User: The target is a DUF503 domain-containing protein from bacteria: MKSRTKIGLLRVYFHIDEAQSLKQKRQVMRSIKDRLSNQFNVAVAEIGSNDLWQAGELAVVTVANEHQFVDSMLQKINNFFEEELPIRVIEGRIEIF

The starting binder is a nanobody, numbered sequentially along its chain: QVQLVESGGGLVQAEGSLRLSCLVSGDNVTLDRPGWYRQAPGKQREFVARINSRGVKWYADSVRGRFTISKDNSKKTLYLQMGSLQPEDTAVYYCRLTKKSDYWGQGTQVTVSS

Folding the sequences together gives this model.
């Protein structure tokens, strides 16, 4: 029986090569979260990388009524991280429920 | 016209290893963001791994630490090294290119016996 609710989770680990302080990192992280929320129907949270100012870790969650729509959205978000943000992606994880 | 042909599937015992290959051919094709998907019987096709033009890798959480995606641009070939295989990894594995158009291979069967 097909589910009418599919949830996508993307977890991204990245470096912020330009950051030289925790203050600069916070500014970059806030900008990234704002841009994601403006371009995609997502919820975004910081999930790690503690006190490291040149590293960031974000979780991005989206929902749709079909698996293929969630997959397509996650791939667009993946491309956005790789091409549009001022960061260097190290690794990413994708799950669809 | 672009063609993707998977190979390297087969039957393997649990904890075993396999290496899948995907040969990409066609006019002016590049391996910009190739990836692997899989579909088990009765399930939807799911993402497995993707690699971008700079070598950055993305994995489904269920395969992290066990599978490694790689590519050889000169051979136009995408690879998936699968280790520590479990019965739940049994599926048809597909390679995919998505940059300009959405291309899929015909798939290669992987069966992991207990």
């Amino acid at each position: 029986m097909k589910s009418r609710t599919k949830i996508g989770l993307l977890r991204v680990y990245f470096h912020i090569d330009e950051a030289q302080s925790l203050k600069q990192k916070r500014q970059v992280m806030r900008s990234i979260k704002d841009r994601l929320s403006n371009q995609f129907n997502v919820a975004v949270a910081e999930i790690g990388s503690n006190d490291l100012w040149q590293a960031g870790e974000l979780a991005v969650v989206t929902v749709a009524n079909e698996h293929q729509f969630v997959d397509s959205m996650l791939q667009k978000i993946n491309n956005f991280f790789e091409e549009e943000l001022p960061i260097r992606v190290i690794e990413g994880r994708i799950e669809i429920f | 016209q672009v063609q993707l042909v998977e190979s390297g599937g087969g039957l393997v015992q649990a904890e075993g290893s396999l290496r899948l290959s995907c040969l990409v051919s066609g006019d002016n094709v590049t391996l910009d963001r190739p990836g692997w998907y899989r579909q088990a019987p009765g399930k939807q096709r799911e993402f497995v791994a993707r690699i971008n033009s700079r070598g950055v890798k993305w994995y489904a959480d269920s395969v992290r630490g066990r599978f490694t995606i790689s590519k050889d641009n000169s051979k136009k070939t995408l690879y998936l090294q699968m280790g520590s295989l479990q019965p739940e990894d049994t599926a048809v594995y597909y390679c995919r290119l998505t940059k300009k158009s959405d291309y899929w291979g015909q798939g290669t069967q992987v069966t992991v016996s207990s």

Expert: Every structure and binding outcome here comes from computed models, not measurements.

User: With glutamate in place of the binder's Arg50 and phenylalanine in place of Tyr59, does it become less sticky toward the target?

Expert: Yes, it is predicted to be less sticky, with no reliable pose. In CDR2, Arg50 hydrogen-bonds to the target's Gln75, Asn78 and Asn79 and forms a salt bridge with Glu82, while Tyr59 bonds backbone to backbone with the target's Gly92 and Ile94. Glutamate probably repels Glu82, though the mutations aren't separated. The starting design remains the template.

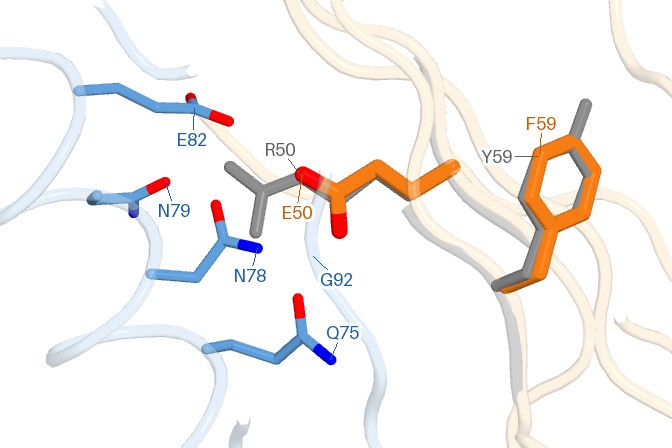
Glu50 and Phe59 laid onto the earlier pose near target Gln75, Asn78, Asn79, Glu82 and Gly92, with old side chains gray, new ones orange and target residues blue. Only one of the repeated predictions is pictured each time, with dashes for its possible hydrogen bonds; the discussion ignores those that don't recur across predictions.

User: Predict the outcome of glutamate in place of the binder's Thr98 on complex formation.

Expert: Complex formation is predicted to be favoured, and this mutant becomes the template. Neither residue at this CDR3 position holds a steady contact, and the binder's Arg96 loses its salt bridge to the target's Asp71, so the contacts don't explain the gain.

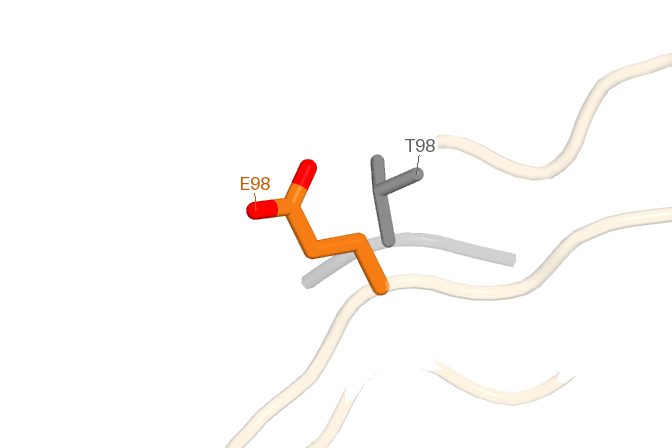
Glutamate in place of Thr98, with no target residue close enough to draw.

User: Would proline in place of the binder's Val56 disrupt binding?

Expert: Yes, predicted binding is severely disrupted. Val56, in CDR2, rests against the target's Val89, whereas the mutant finds no dependable pose. Proline restricts the backbone and lacks an amide hydrogen, so it may distort the loop.

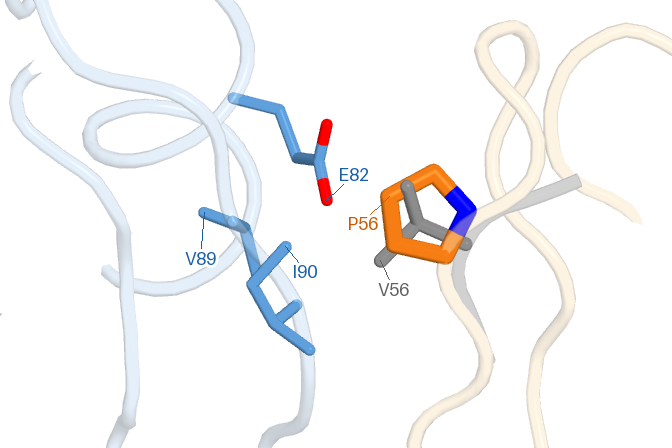
Proline in place of Val56, near target Glu82, Val89 and Ile90.

User: True or false: lysine in place of Arg33 with glycine in place of Trp58 would cost the binder some binding.

Expert: True, much of the predicted binding is lost, and the pose becomes uncertain. Arg33, in CDR1, hydrogen-bonds to the target's Asn79 and pairs with Glu83. Trp58, in CDR2, covers the target's Leu10, Val12, Asn78, Val89 and Gly92 and hydrogen-bonds to Glu82. Lysine offers fewer hydrogen bonds and glycine leaves that patch bare, so either could be responsible.

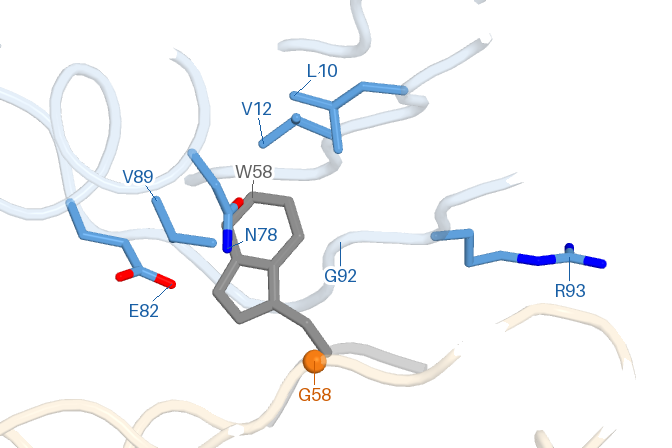
Glycine in place of Trp58, near target Leu10, Val12, Asn78, Glu82, Val89, Gly92 and Arg93.

User: Is the binder less sticky with threonine in place of Arg50 and aspartate in place of Tyr59?

Expert: Yes, it is modelled as less sticky, without a trustworthy pose. Threonine is short and neutral, so it cannot replace Arg50's salt bridge to the target's Glu82. Aspartate may also unsettle the backbone pairing at position 59.

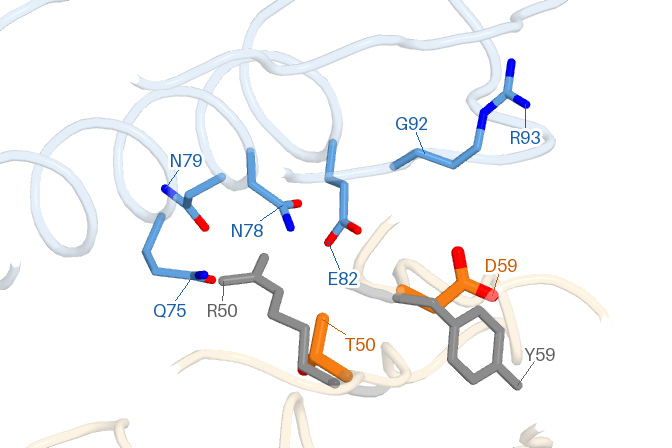
Thr50 and Asp59, near target Gln75, Asn78, Asn79, Glu82, Gly92 and Arg93.

User: Predict how leucine in place of the binder's Arg33 affects complex formation.

Expert: Complex formation is predicted to be strongly disfavoured, with no convincing pose. Leucine can neither hydrogen-bond to the target's Asn79 nor pair with Glu83. As the only mutation, it shows that Arg33 matters, probably for those polar contacts.

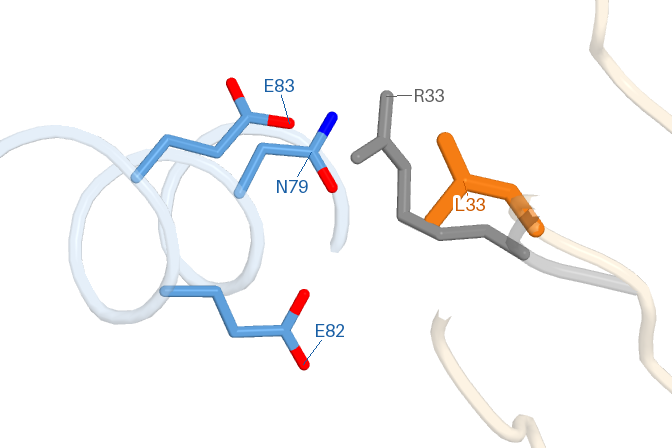
Leucine in place of Arg33, laid onto the earlier pose near target Asn79, Glu82 and Glu83.

User: Would serine in place of the binder's Arg54 with phenylalanine in place of Tyr59 disrupt binding?

Expert: No, predicted binding looks undisturbed, and the template stays. Serine gives up Arg54's hydrogen bond from CDR2 to the backbone of the target's Glu82, which seems dispensable. Phe59 keeps the backbone bonds to the target's Gly92 and Ile94, which need no hydroxyl. That points toward Glu50 as the first mutant's problem.

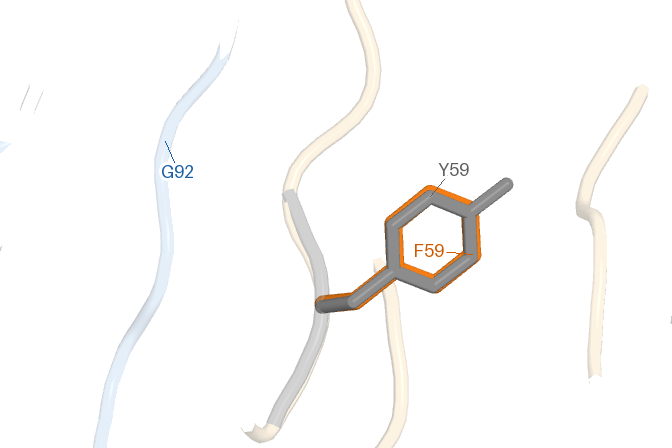
Phenylalanine in place of Tyr59, near target Gly92.

User: True or false: threonine in place of Val56 with glutamate in place of Lys99 would cost the binder some binding.

Expert: False; predicted binding is retained at about the same level, so neither mutation is kept. Threonine, shaped like valine, still leans on the target's Val89. Position 99, in CDR3, has no stable contact with either charge.

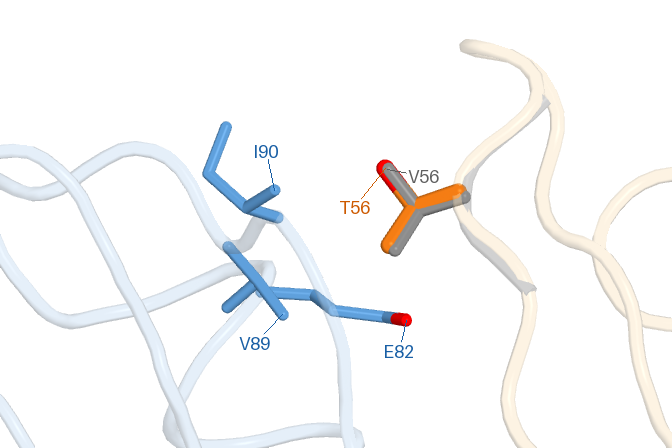
Threonine in place of Val56, near target Glu82, Val89 and Ile90.

User: Does isoleucine in place of Val56 make the binder less sticky?

Expert: No, it is predicted to be about equally sticky. Isoleucine touches the target's Val89 as valine does, and its extra carbon finds no new partner. The template keeps valine.

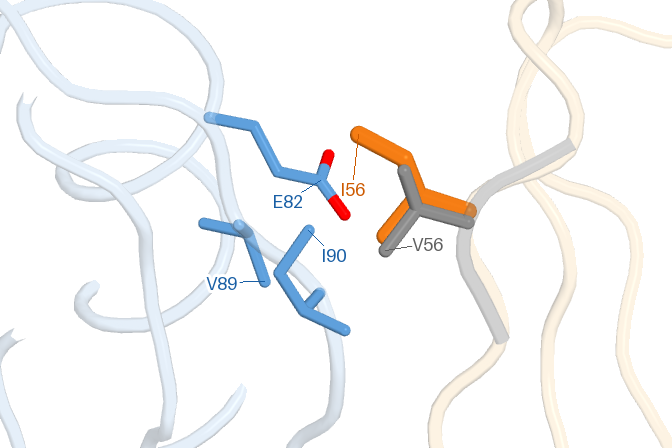
Isoleucine in place of Val56, near target Glu82, Val89 and Ile90.

User: Predict the effect on complex formation of threonine in place of the binder's Val56, by itself.

Expert: Complex formation is predicted to be disfavoured. With no settled pose, the contact with the target's Val89 cannot be confirmed. Threonine is tolerated alongside Glu99, so that glutamate may offset a cost, or the predictions may simply vary. The contacts don't decide it.

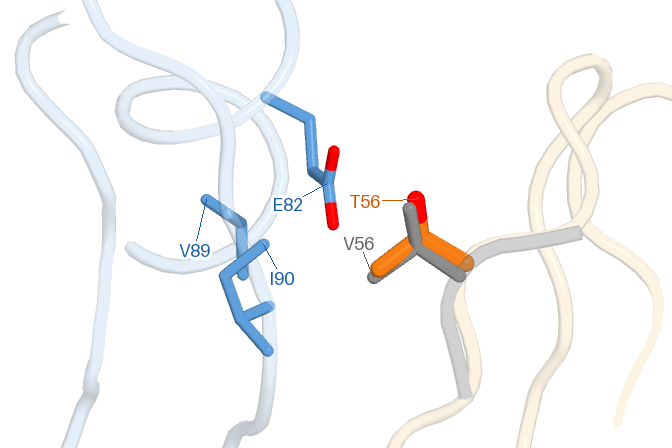
Threonine alone in place of Val56, near target Glu82, Val89 and Ile90.

User: Would threonine in place of the binder's Val56 with aspartate in place of Glu98 disrupt binding?

Expert: Yes, modelled binding is badly disrupted and the pose is unreliable. Beyond altering the contact with the target's Val89, this mutant shortens the acid at 98. The drop exceeds that with threonine alone, suggesting aspartate adds a cost, although Glu98 has no lasting contact to explain why.

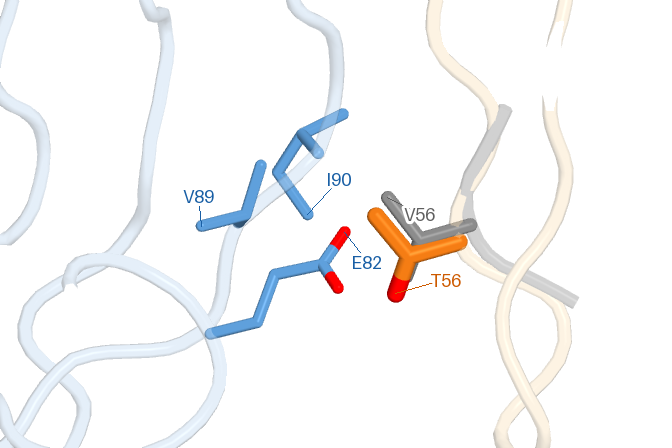
Threonine in place of Val56 in this double mutant, near target Glu82, Val89 and Ile90.

User: True or false: tyrosine in place of Arg33 with histidine in place of Tyr59 would cost the binder some binding.

Expert: True, binding is predicted to fall, and no clear pose emerges. Tyrosine lacks the charge for Arg33's salt bridge with the target's Glu83. Histidine could in principle keep the backbone bonds at 59, but its share of the loss is unknown.

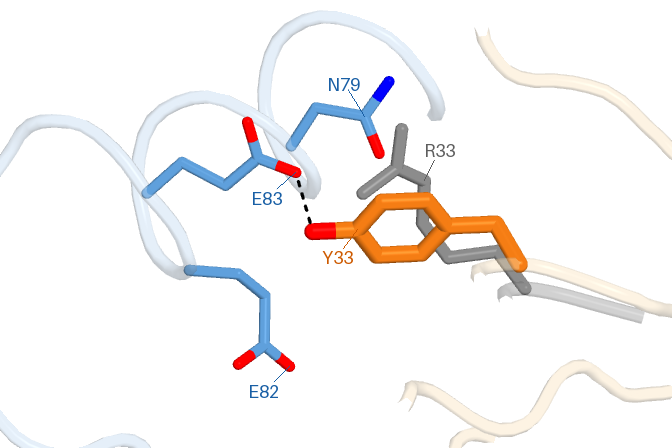
Tyrosine in place of Arg33, near target Asn79, Glu82 and Glu83.

User: With glutamine in place of Arg50 and lysine in place of Arg54, is the binder less sticky?

Expert: Yes, it is expected to be less sticky, with its pose in doubt. Glutamine can hydrogen-bond but cannot form Arg50's salt bridge to the target's Glu82. Since position 54 accepts serine in an earlier mutant, position 50 is the likelier cause.

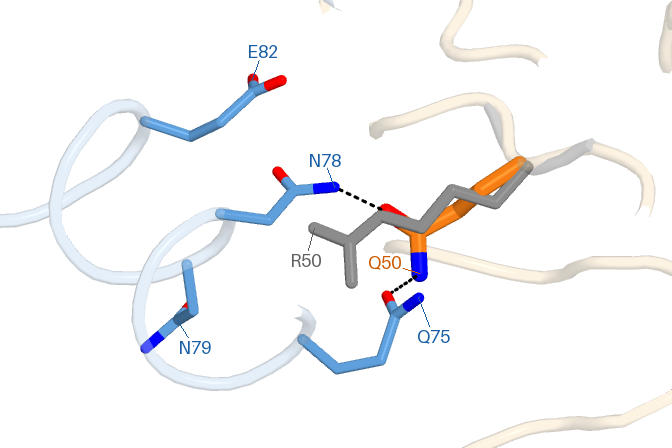
Glutamine in place of Arg50, near target Gln75, Asn78, Asn79 and Glu82.

User: Predict what isoleucine in place of the binder's Asn52 does to complex formation.

Expert: It is predicted to be heavily disfavoured, leaving no credible pose. Asn52, in CDR2, lies against the target's Glu82 and hydrogen-bonds to it. Isoleucine probably crowds that carboxylate with a branched hydrocarbon that cannot donate a hydrogen bond.

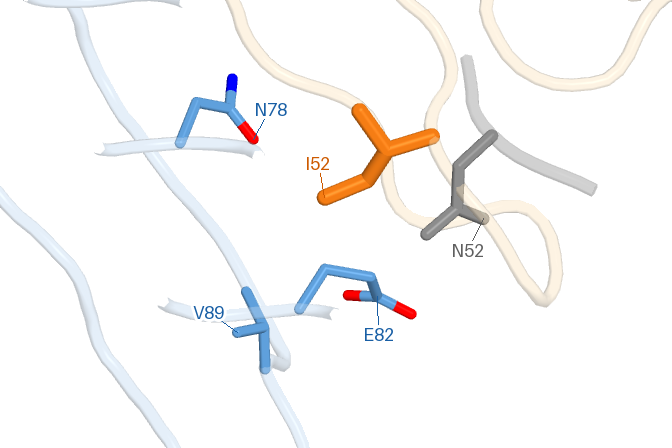
Isoleucine in place of Asn52, near target Asn78, Glu82 and Val89.

User: Would serine in place of the binder's Val56 with leucine in place of Trp58 disrupt binding?

Expert: No, it greatly enhances predicted binding, and this mutant becomes the template. Ser56 still touches the target's Val89 and takes over Trp58's role of hydrogen-bonding to Glu82. Leu58 leaves the target's Leu10, Val12 and Val89, keeps Asn78 and Gly92, and adds Arg93 and Ile94.

The binder's Lys57 gains a backbone bond to the target's Gly92, and its Tyr59 now meets the target's Glu91, while its Tyr37 stops packing against the target's Asp71. The smaller side chains may let CDR2 lie closer along the target's strand, but neither mutation can be credited alone.

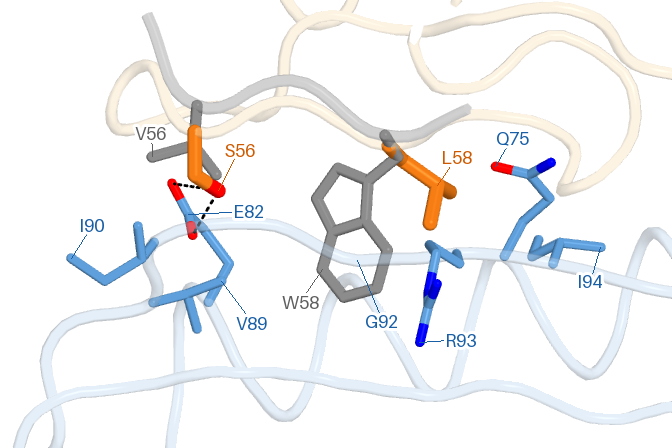
Ser56 and Leu58, near target Gln75, Glu82, Val89, Ile90, Gly92, Arg93 and Ile94.

User: True or false: glutamate in place of Lys99 with aspartate in place of Ser101 would cost the binder some binding.

Expert: False; it gains predicted binding, and both mutations join the template. Neither CDR3 position touches the target consistently, before or after. The loop becomes more acidic, as with Glu98, but the contacts offer no explanation.

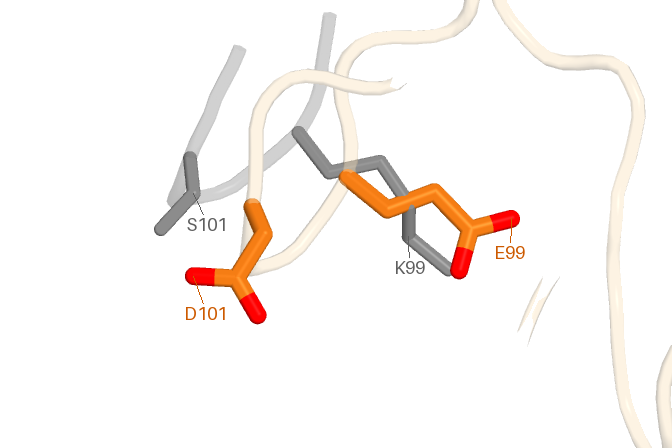
Glu99 and Asp101, with no target residue close enough to draw.

User: Which design is best overall?

Expert: That last mutant, which carries Ser56, Leu58, Glu98, Glu99 and Asp101. It is predicted to bind far better than the start, with a confidently modelled interface: QVQLVESGGGLVQAEGSLRLSCLVSGDNVTLDRPGWYRQAPGKQREFVARINSRGSKLYADSVRGRFTISKDNSKKTLYLQMGSLQPEDTAVYYCRLEEKDDYWGQGTQVTVSS

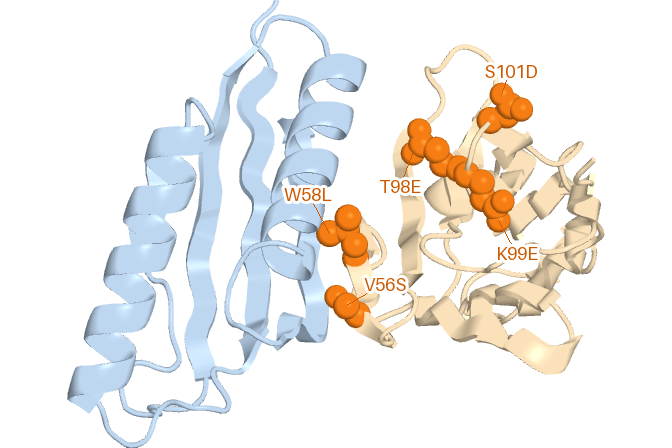
The final complex, with the target pale blue, the binder pale orange and the side chains that differ from the start as orange spheres.

User: What does this target want from a binder?

Expert: The predictions favour positive charges and hydrogen-bond donors facing the target's helical Gln75, Asn79, Glu82 and Glu83. That means arginine at binder positions 33 and 50 and asparagine at 52, with Ser56 also bonding to Glu82.

Along the target's strand from Ile90 to Ile94, they favour backbone pairing through binder positions 57 and 59, with Leu58 and Ser56 as a pair and tyrosine, or probably phenylalanine, at 59. In the binder's framework, Phe47 packs against the target's Ile94, Asp61 pairs with its Arg11 and Arg93, and Arg64 with its Glu91, though no mutant tests these. Acidic residues in CDR3 are favoured for reasons the contacts don't reveal.

The predictions argue against replacing Arg33 or Arg50, and against isoleucine at 52 or proline at 56. Threonine at 56, aspartate at 98 and glycine at 58 also look risky, though the last two appear only alongside another mutation.